The target is a bacterial DUF2288 domain-containing protein.

Target sequence: MPEDREALLRKEYHSQTARINWHDLQTYYAHGNAISVGSDLNLVEVAVQLGLDNTDQFQQWIADGQIASVHDDQALVWYEVNQELWAVVAPPWLLVQQRT

Starting minibinder: SNLTLEEILSRLKLWAEVHALANPAKSRRLVEAIERYAREGTEESKRELLEAIEEMIELNEGSARIYRRYREEIEAH

Here is the predicted structure of the unmutated complex.
Amino acid sequence: MPEDREALLRKEYHSQTARINWHDLQTYYAHGNAISVGSDLNLVEVAVQLGLDNTDQFQQWIADGQIASVHDDQALVWYEVNQELWAVVAPPWLLVQQRT
Amino acid sequence: SNLTLEEILSRLKLWAEVHALANPAKSRRLVEAIERYAREGTEESKRELLEAIEEMIELNEGSARIYRRYREEIEAH
């Protein structure tokens, strides 16, 4: 059942989410593999929709400004303070989120 | 899977690299919870320790499933 696959992905991505400091993650930004997830979104749900190849949802989040590649200005701020970020792999991407 | 071998290896590398970063961080948080419970001995600190243990179990079980899938993909390629 498609719901069963979605639930399994959610459990898996949830278990793989970790807090990691930006100094350890910045290489993924430098190679263009880092995606910033806005604080209003659930990081695990974004990963799940990527795993389900939900292109329409992903395009909507981009259009709404809720996900984007990590911008250079943001990367500089995170570098200066060594920002701790929530991180999860959703191949081929590394998703990162600053929570407030 | 329709991924090329190069794509499969790149994705596996990303998982392995990020796991190398995440595992020590979660282990340090577990050690902190162990020390707090040993020091305080309260029901709250016990509950926090059990939650940290469960998070570690879930991390390791999830990681094992991920690596089994990549092993299968590489064997089939």

Every structure and outcome here is a model's computed view of the interface, not a laboratory measurement.

## Round 1: I66T

The binder's I66, in helix 2, rests against target E12 and Q16. What happens if it becomes threonine?

Prediction: Computed binding drops sharply, and the model finds no reliable placement for the binder. The smaller, more polar threonine probably cannot cover those target side chains as isoleucine does.

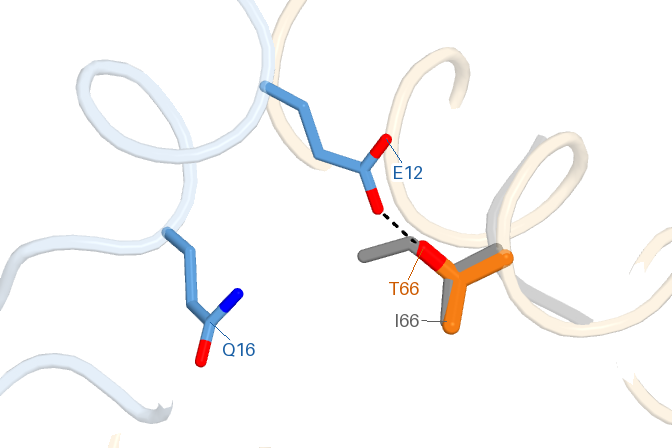
I66T beside target E12 and Q16, with the old side chain gray, the new one orange and target residues blue. In every panel, a dashed line is a polar contact in that particular model; the discussion ignores those that don't recur across predictions.

## Round 2: I66T/R69E

Binder R69, also in helix 2, forms a salt bridge with target E12. What if its charge is reversed alongside I66T?

Prediction: The pair is predicted to be very harmful, leaving the binder's position uncertain. Glutamate may repel target E12, but I66T alone already causes a large loss.

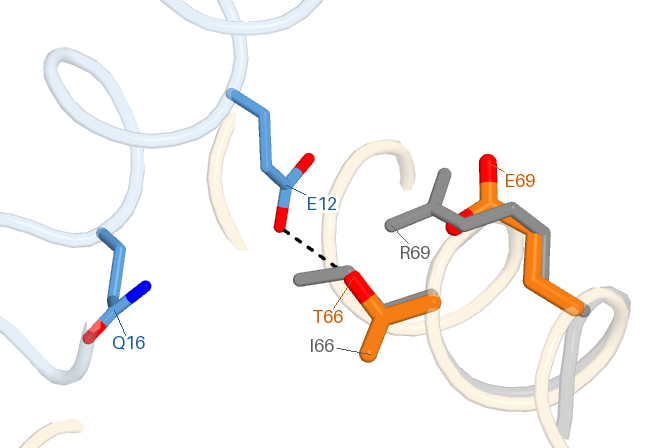
I66T/R69E with target E12 and Q16.

## Round 3: G62S

Binder G62, in helix 2, only grazes target E12, S15 and Q16. What does serine do here?

Prediction: The swap is predicted to be harmless, with no clear gain, and is not kept. Serine meets target E12 and hydrogen-bonds to target Q16. Binder W15 gains a hydrogen bond to the same glutamine and binder R65 pairs with target E12, but lost contacts from binder W15 and L59 may offset this.

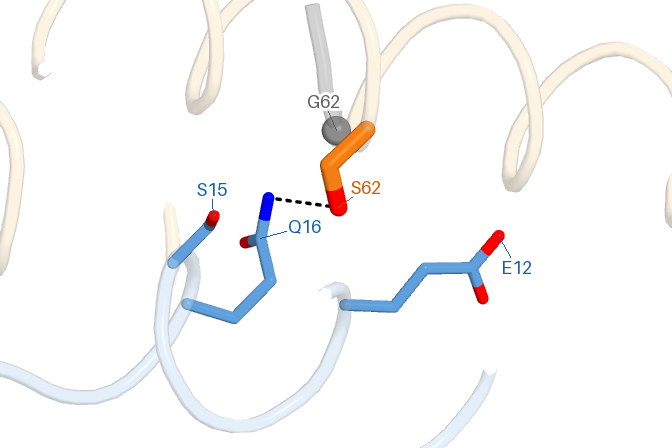
G62S with target E12, S15 and Q16.

## Round 4: L14M/R69N

Binder L14, in helix 1, lies against target Y28 and V89, while binder R69 pairs with target E12. How do methionine and asparagine fare?

Prediction: The variant is predicted to bind far worse, with no dependable pose. Asparagine cannot form the salt bridge, and flexible methionine may fit differently. Either could be responsible.

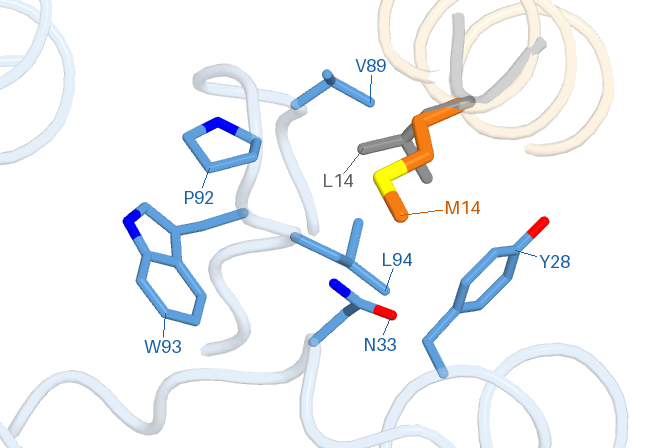
L14M, overlaid on the earlier pose, with target Y28, V89 and W93.

## Round 5: A22D/R29E/L59M

In helix 1, binder A22 skims target A18 and I20, and binder R29 touches target R19 and pairs with target E84. Binder L59's backbone hydrogen-bonds to target Q16. What if all three change?

Prediction: Computed binding falls steeply, and no convincing complex emerges. Aspartate beside nonpolar residues or glutamate facing target E84 could be the cause.

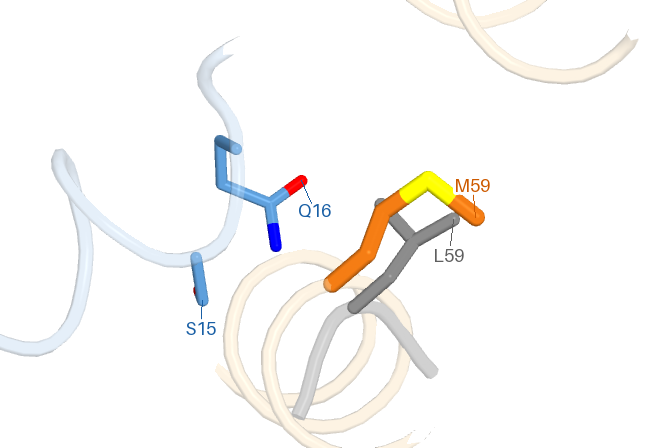
L59M, overlaid on the earlier pose, with target S15 and Q16.

## Round 6: R11M/A25D

In helix 1, binder R11 leans on target P91, and binder A25 hardly reaches target R19. What do methionine and aspartate bring?

Prediction: Computed binding goes down. Methionine keeps the proline contact, and aspartate forms a salt bridge and backbone hydrogen bond with target R19. However, binder W15 loses target Y13 and P91, and binder H19 loses its hydrogen bond to target Q16, which may outweigh the gains.

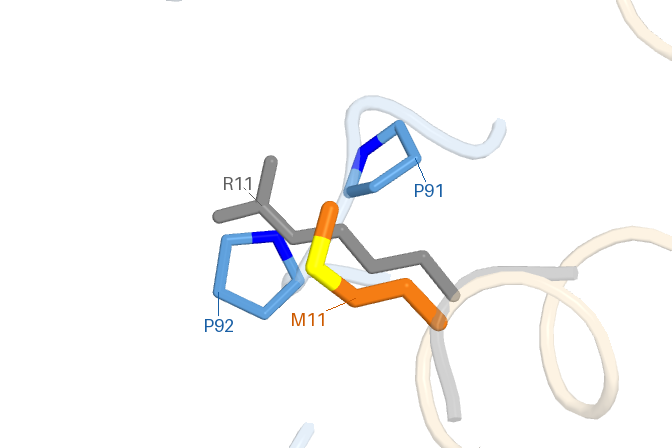
R11M with target P91 and P92.

## Round 7: R11Y/G62S/Y67L

Binder R11 touches target P91, binder G62 sits near target E12 and Q16, and binder Y67, in helix 2, has no lasting target contact. How does this combination fare?

Prediction: It is predicted to bind better and becomes the working design. Tyrosine spans target P91 and P92, while serine repeats its round 3 contacts, as do the new polar links from binder W15 and R65. Aromatic rings stack well on proline, a plausible reason for the gain. G62S alone is neutral, but the contributions of R11Y and Y67L cannot be separated.

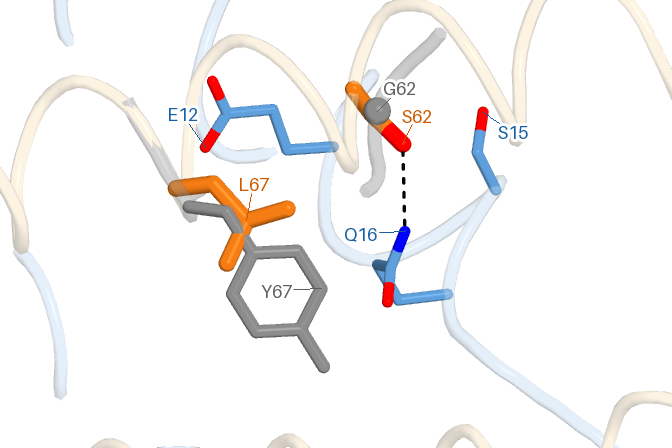
G62S and Y67L with target E12, S15 and Q16.

## Round 8: L14A/R65F

Binder L14 contacts target Y28 and V89, and binder R65, in helix 2, now pairs with target E12. What follows from alanine and phenylalanine?

Prediction: The swaps are predicted to be very harmful, and the pose becomes uncertain. Alanine likely leaves a hydrophobic gap, while phenylalanine removes the salt bridge.

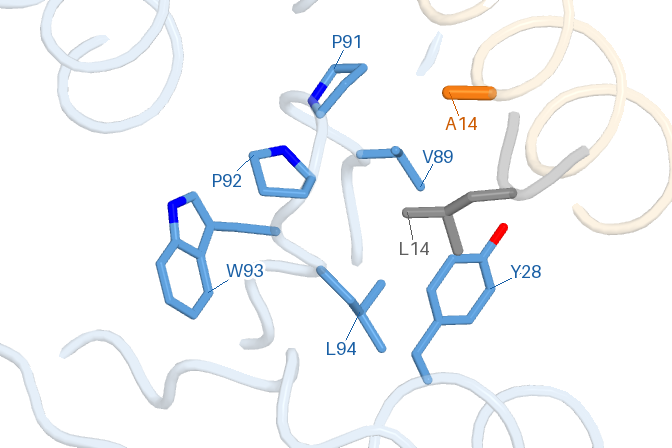
L14A with target Y28, V89 and W93.

## Round 9: L14F/L59T

Binder L59, in helix 2, now rests on target Q16. What if it becomes threonine while binder L14, against target Y28 and V89, becomes phenylalanine?

Prediction: Computed binding plunges, with no trustworthy placement. The ring may crowd its site, or threonine may weaken the helix and its packing.

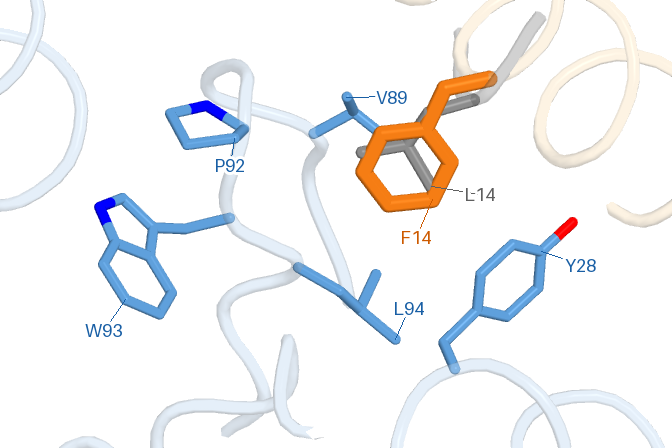
L14F with target Y28, V89 and L94.

## Round 10: S63E

Binder S63, in helix 2, hydrogen-bonds to target Q16. How does glutamate compare?

Prediction: This variant is predicted to bind far worse and cannot be placed reliably. A long, charged side chain probably does not fit where the small hydroxyl meets the glutamine.

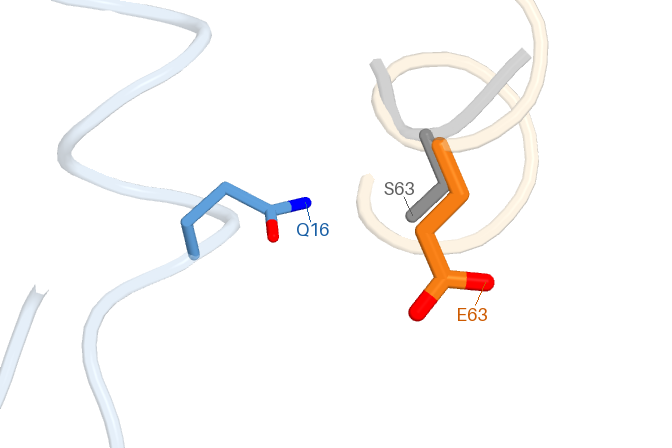
S63E with target Q16.

## Round 11: A22G/K26I/E58Q

Binder K26, in helix 1, hydrogen-bonds to the target backbone at S15 and T17 and touches target A18. Binder A22 brushes target A18 and I20, and binder E58 brushes target K11 and S15. What does swapping all three do?

Prediction: Computed binding drops greatly, leaving no clear pose. Isoleucine cannot supply lysine's hydrogen bonds, and glycine may loosen the helix.

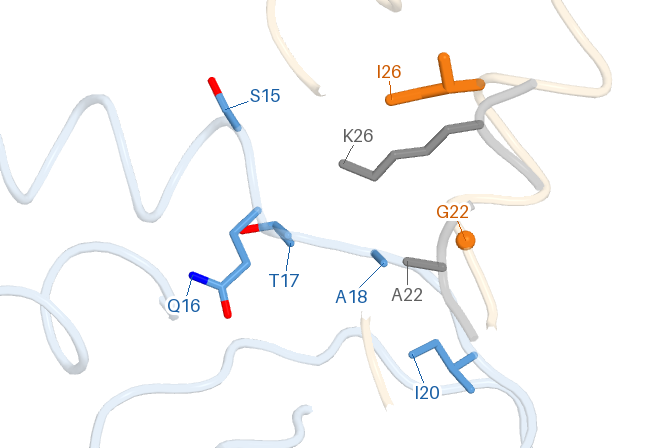
K26I and A22G with target S15, T17, A18 and I20.

## Round 12: A16V/A25I/H77Q

Binder A25 grazes target R19, while binder A16 in helix 1 and the terminal H77 have no regular target partner. What comes of changing them?

Prediction: The set is predicted to be very harmful. Contacts are essentially unchanged and do not explain the loss.

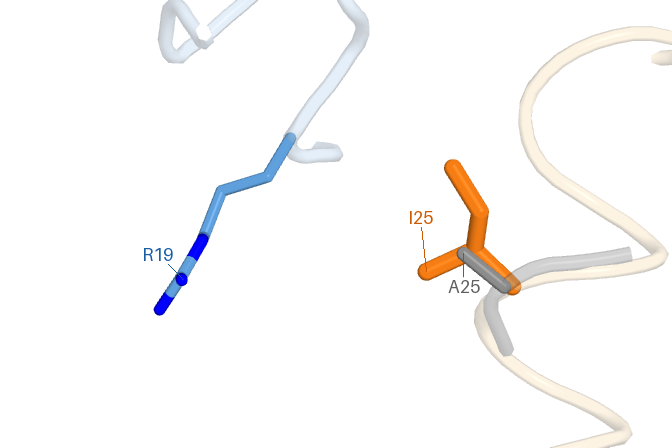
A25I with target R19.

## Round 13: V31I

Binder V31, in helix 1, makes no sustained target contact. What does a slightly larger side chain do?

Prediction: Computed binding goes far down. Isoleucine also stays off the target, and added packing between binder R65 and target E12 offers no explanation.

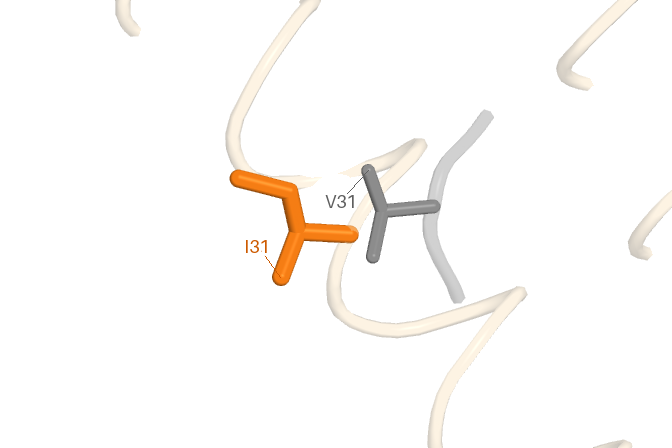
V31I, with no target residue near enough to draw.

## Round 14: V18I/S62H

Binder V18, in helix 1, nestles among target Y28, V89 and L94, and binder S62 engages target E12 and Q16. What if both grow?

Prediction: The variant is predicted to bind much worse, without a credible pose. Either larger side chain may overfill its space.

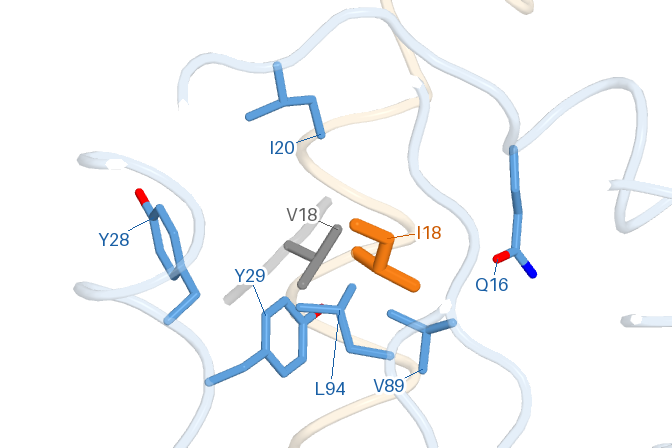
V18I with target Y28, V89 and L94.

## Round 15: K26E/Y70T

Binder K26 bonds to the target backbone at S15 and T17, and binder Y70, in helix 2, just reaches target P91. How do glutamate and threonine fare?

Prediction: They are predicted to be very harmful, and the complex is poorly defined. Glutamate cannot donate hydrogen bonds to backbone carbonyls, though losing the tyrosine ring may also matter.

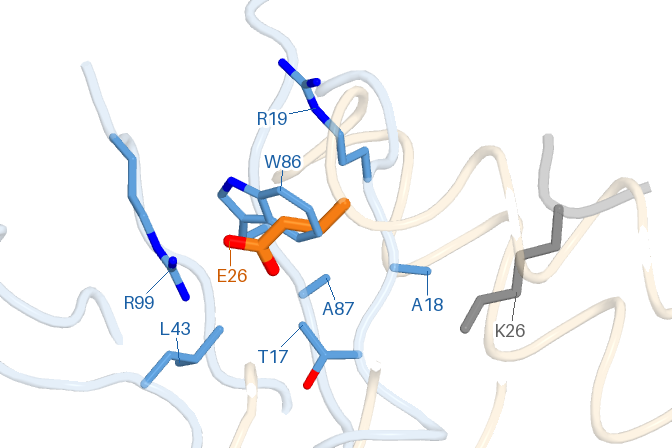
K26E, overlaid on the earlier pose, with target T17, A18 and R19.

## Round 16: A22V/R28K

Binder A22 lightly touches target A18 and I20, while binder R28, also in helix 1, has no consistent target contact. What do valine and lysine change?

Prediction: Computed binding goes up, and both swaps join the working design. Valine settles against target A18, and binder L14 extends to target P92 and W93, although binder K26 loses target S15 and A18. Closer nonpolar packing may explain the gain, but neither swap is tested alone.

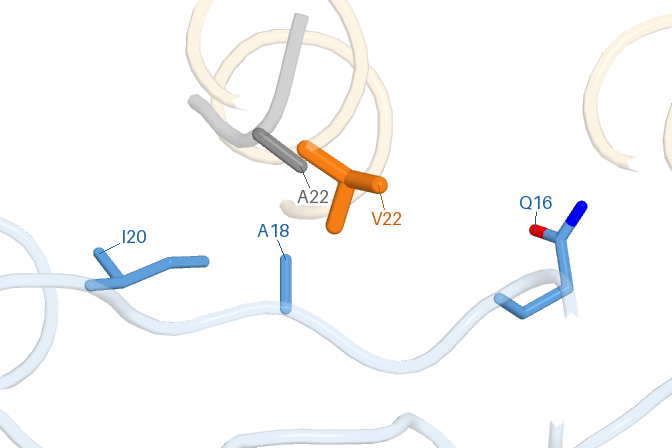
A22V with target Q16, A18 and I20.

## Round 17: N23V

Binder N23, in helix 1, lacks a steady target partner. What happens with valine?

Prediction: The swap is predicted to be helpful and is carried forward. Valine makes no lasting target contact either, and binder W15 loses its packing against target Q16, so the contacts leave the gain unexplained.

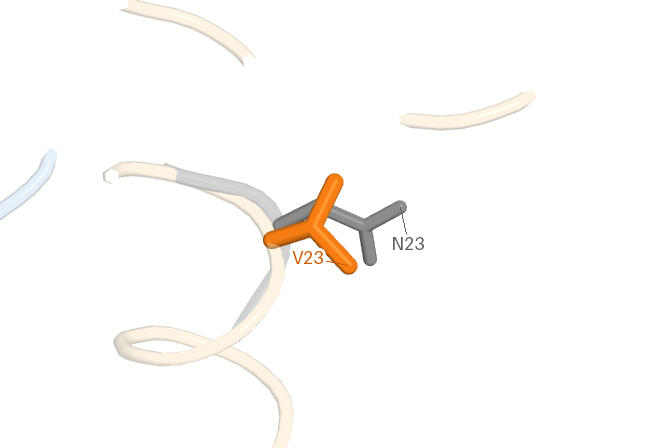
N23V, with no target residue near enough to draw.

## Round 18: L14M/S62Q/I66R

Binder L14 now contacts target Y28, V89, P92 and W93, while binder S62 and I66 both engage target E12 and Q16. What do longer side chains do?

Prediction: Computed binding falls heavily, and the working design stands. Methionine adds target P91 and L94, glutamine touches target K11 and E12, and arginine forms a salt bridge with target E12. Yet binder positions 62 and 66 both lose target Q16, which may cost more than these contacts return.

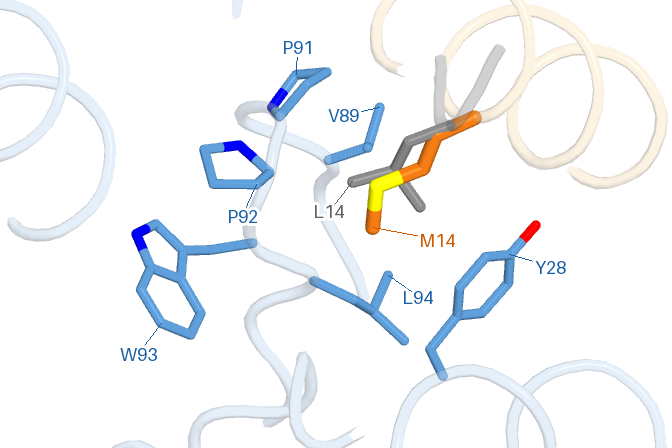
L14M with target Y28, V89, P91, P92, W93 and L94.

## What the predictions favor

The best design comes from round 17. It carries R11Y/A22V/N23V/R28K/G62S/Y67L and is predicted to bind far better than the start, with a confidently modelled interface.

Final sequence: SNLTLEEILSYLKLWAEVHALVVPAKSKRLVEAIERYAREGTEESKRELLEAIEEMIELNESSARILRRYREEIEAH

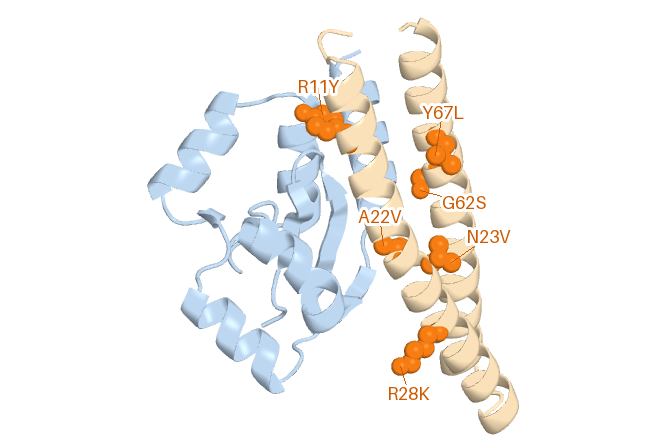
The final complex, with the target pale blue, the binder pale orange and changed side chains as orange spheres.

On helix 1, the predictions favor medium-sized aliphatic residues, binder L14 and V18, against the target patch of Y28, V89, P92, W93 and L94. Around them, the best design places aromatic Y11 on target P91 and P92, nonpolar L21 and V22 on target I20 and A18, and hydrogen bonds from E17 to target Y28 and from K26 to the target T17 backbone.

On helix 2, they favor small hydroxyls at binder S62 and S63 and nonpolar I66 around target Q16, which also hydrogen-bonds to binder W15. Positively charged binder R69 complements target E12.

The clearest swaps to avoid are I66T, S63E and V31I, each predicted to be very harmful alone. Replacing binder L14, K26 or R69 also looks risky, though that evidence comes only from combinations. Extra salt bridges do not ensure better computed binding, especially when contacts with target Q16 are lost, and positions off the interface can shift the prediction either way.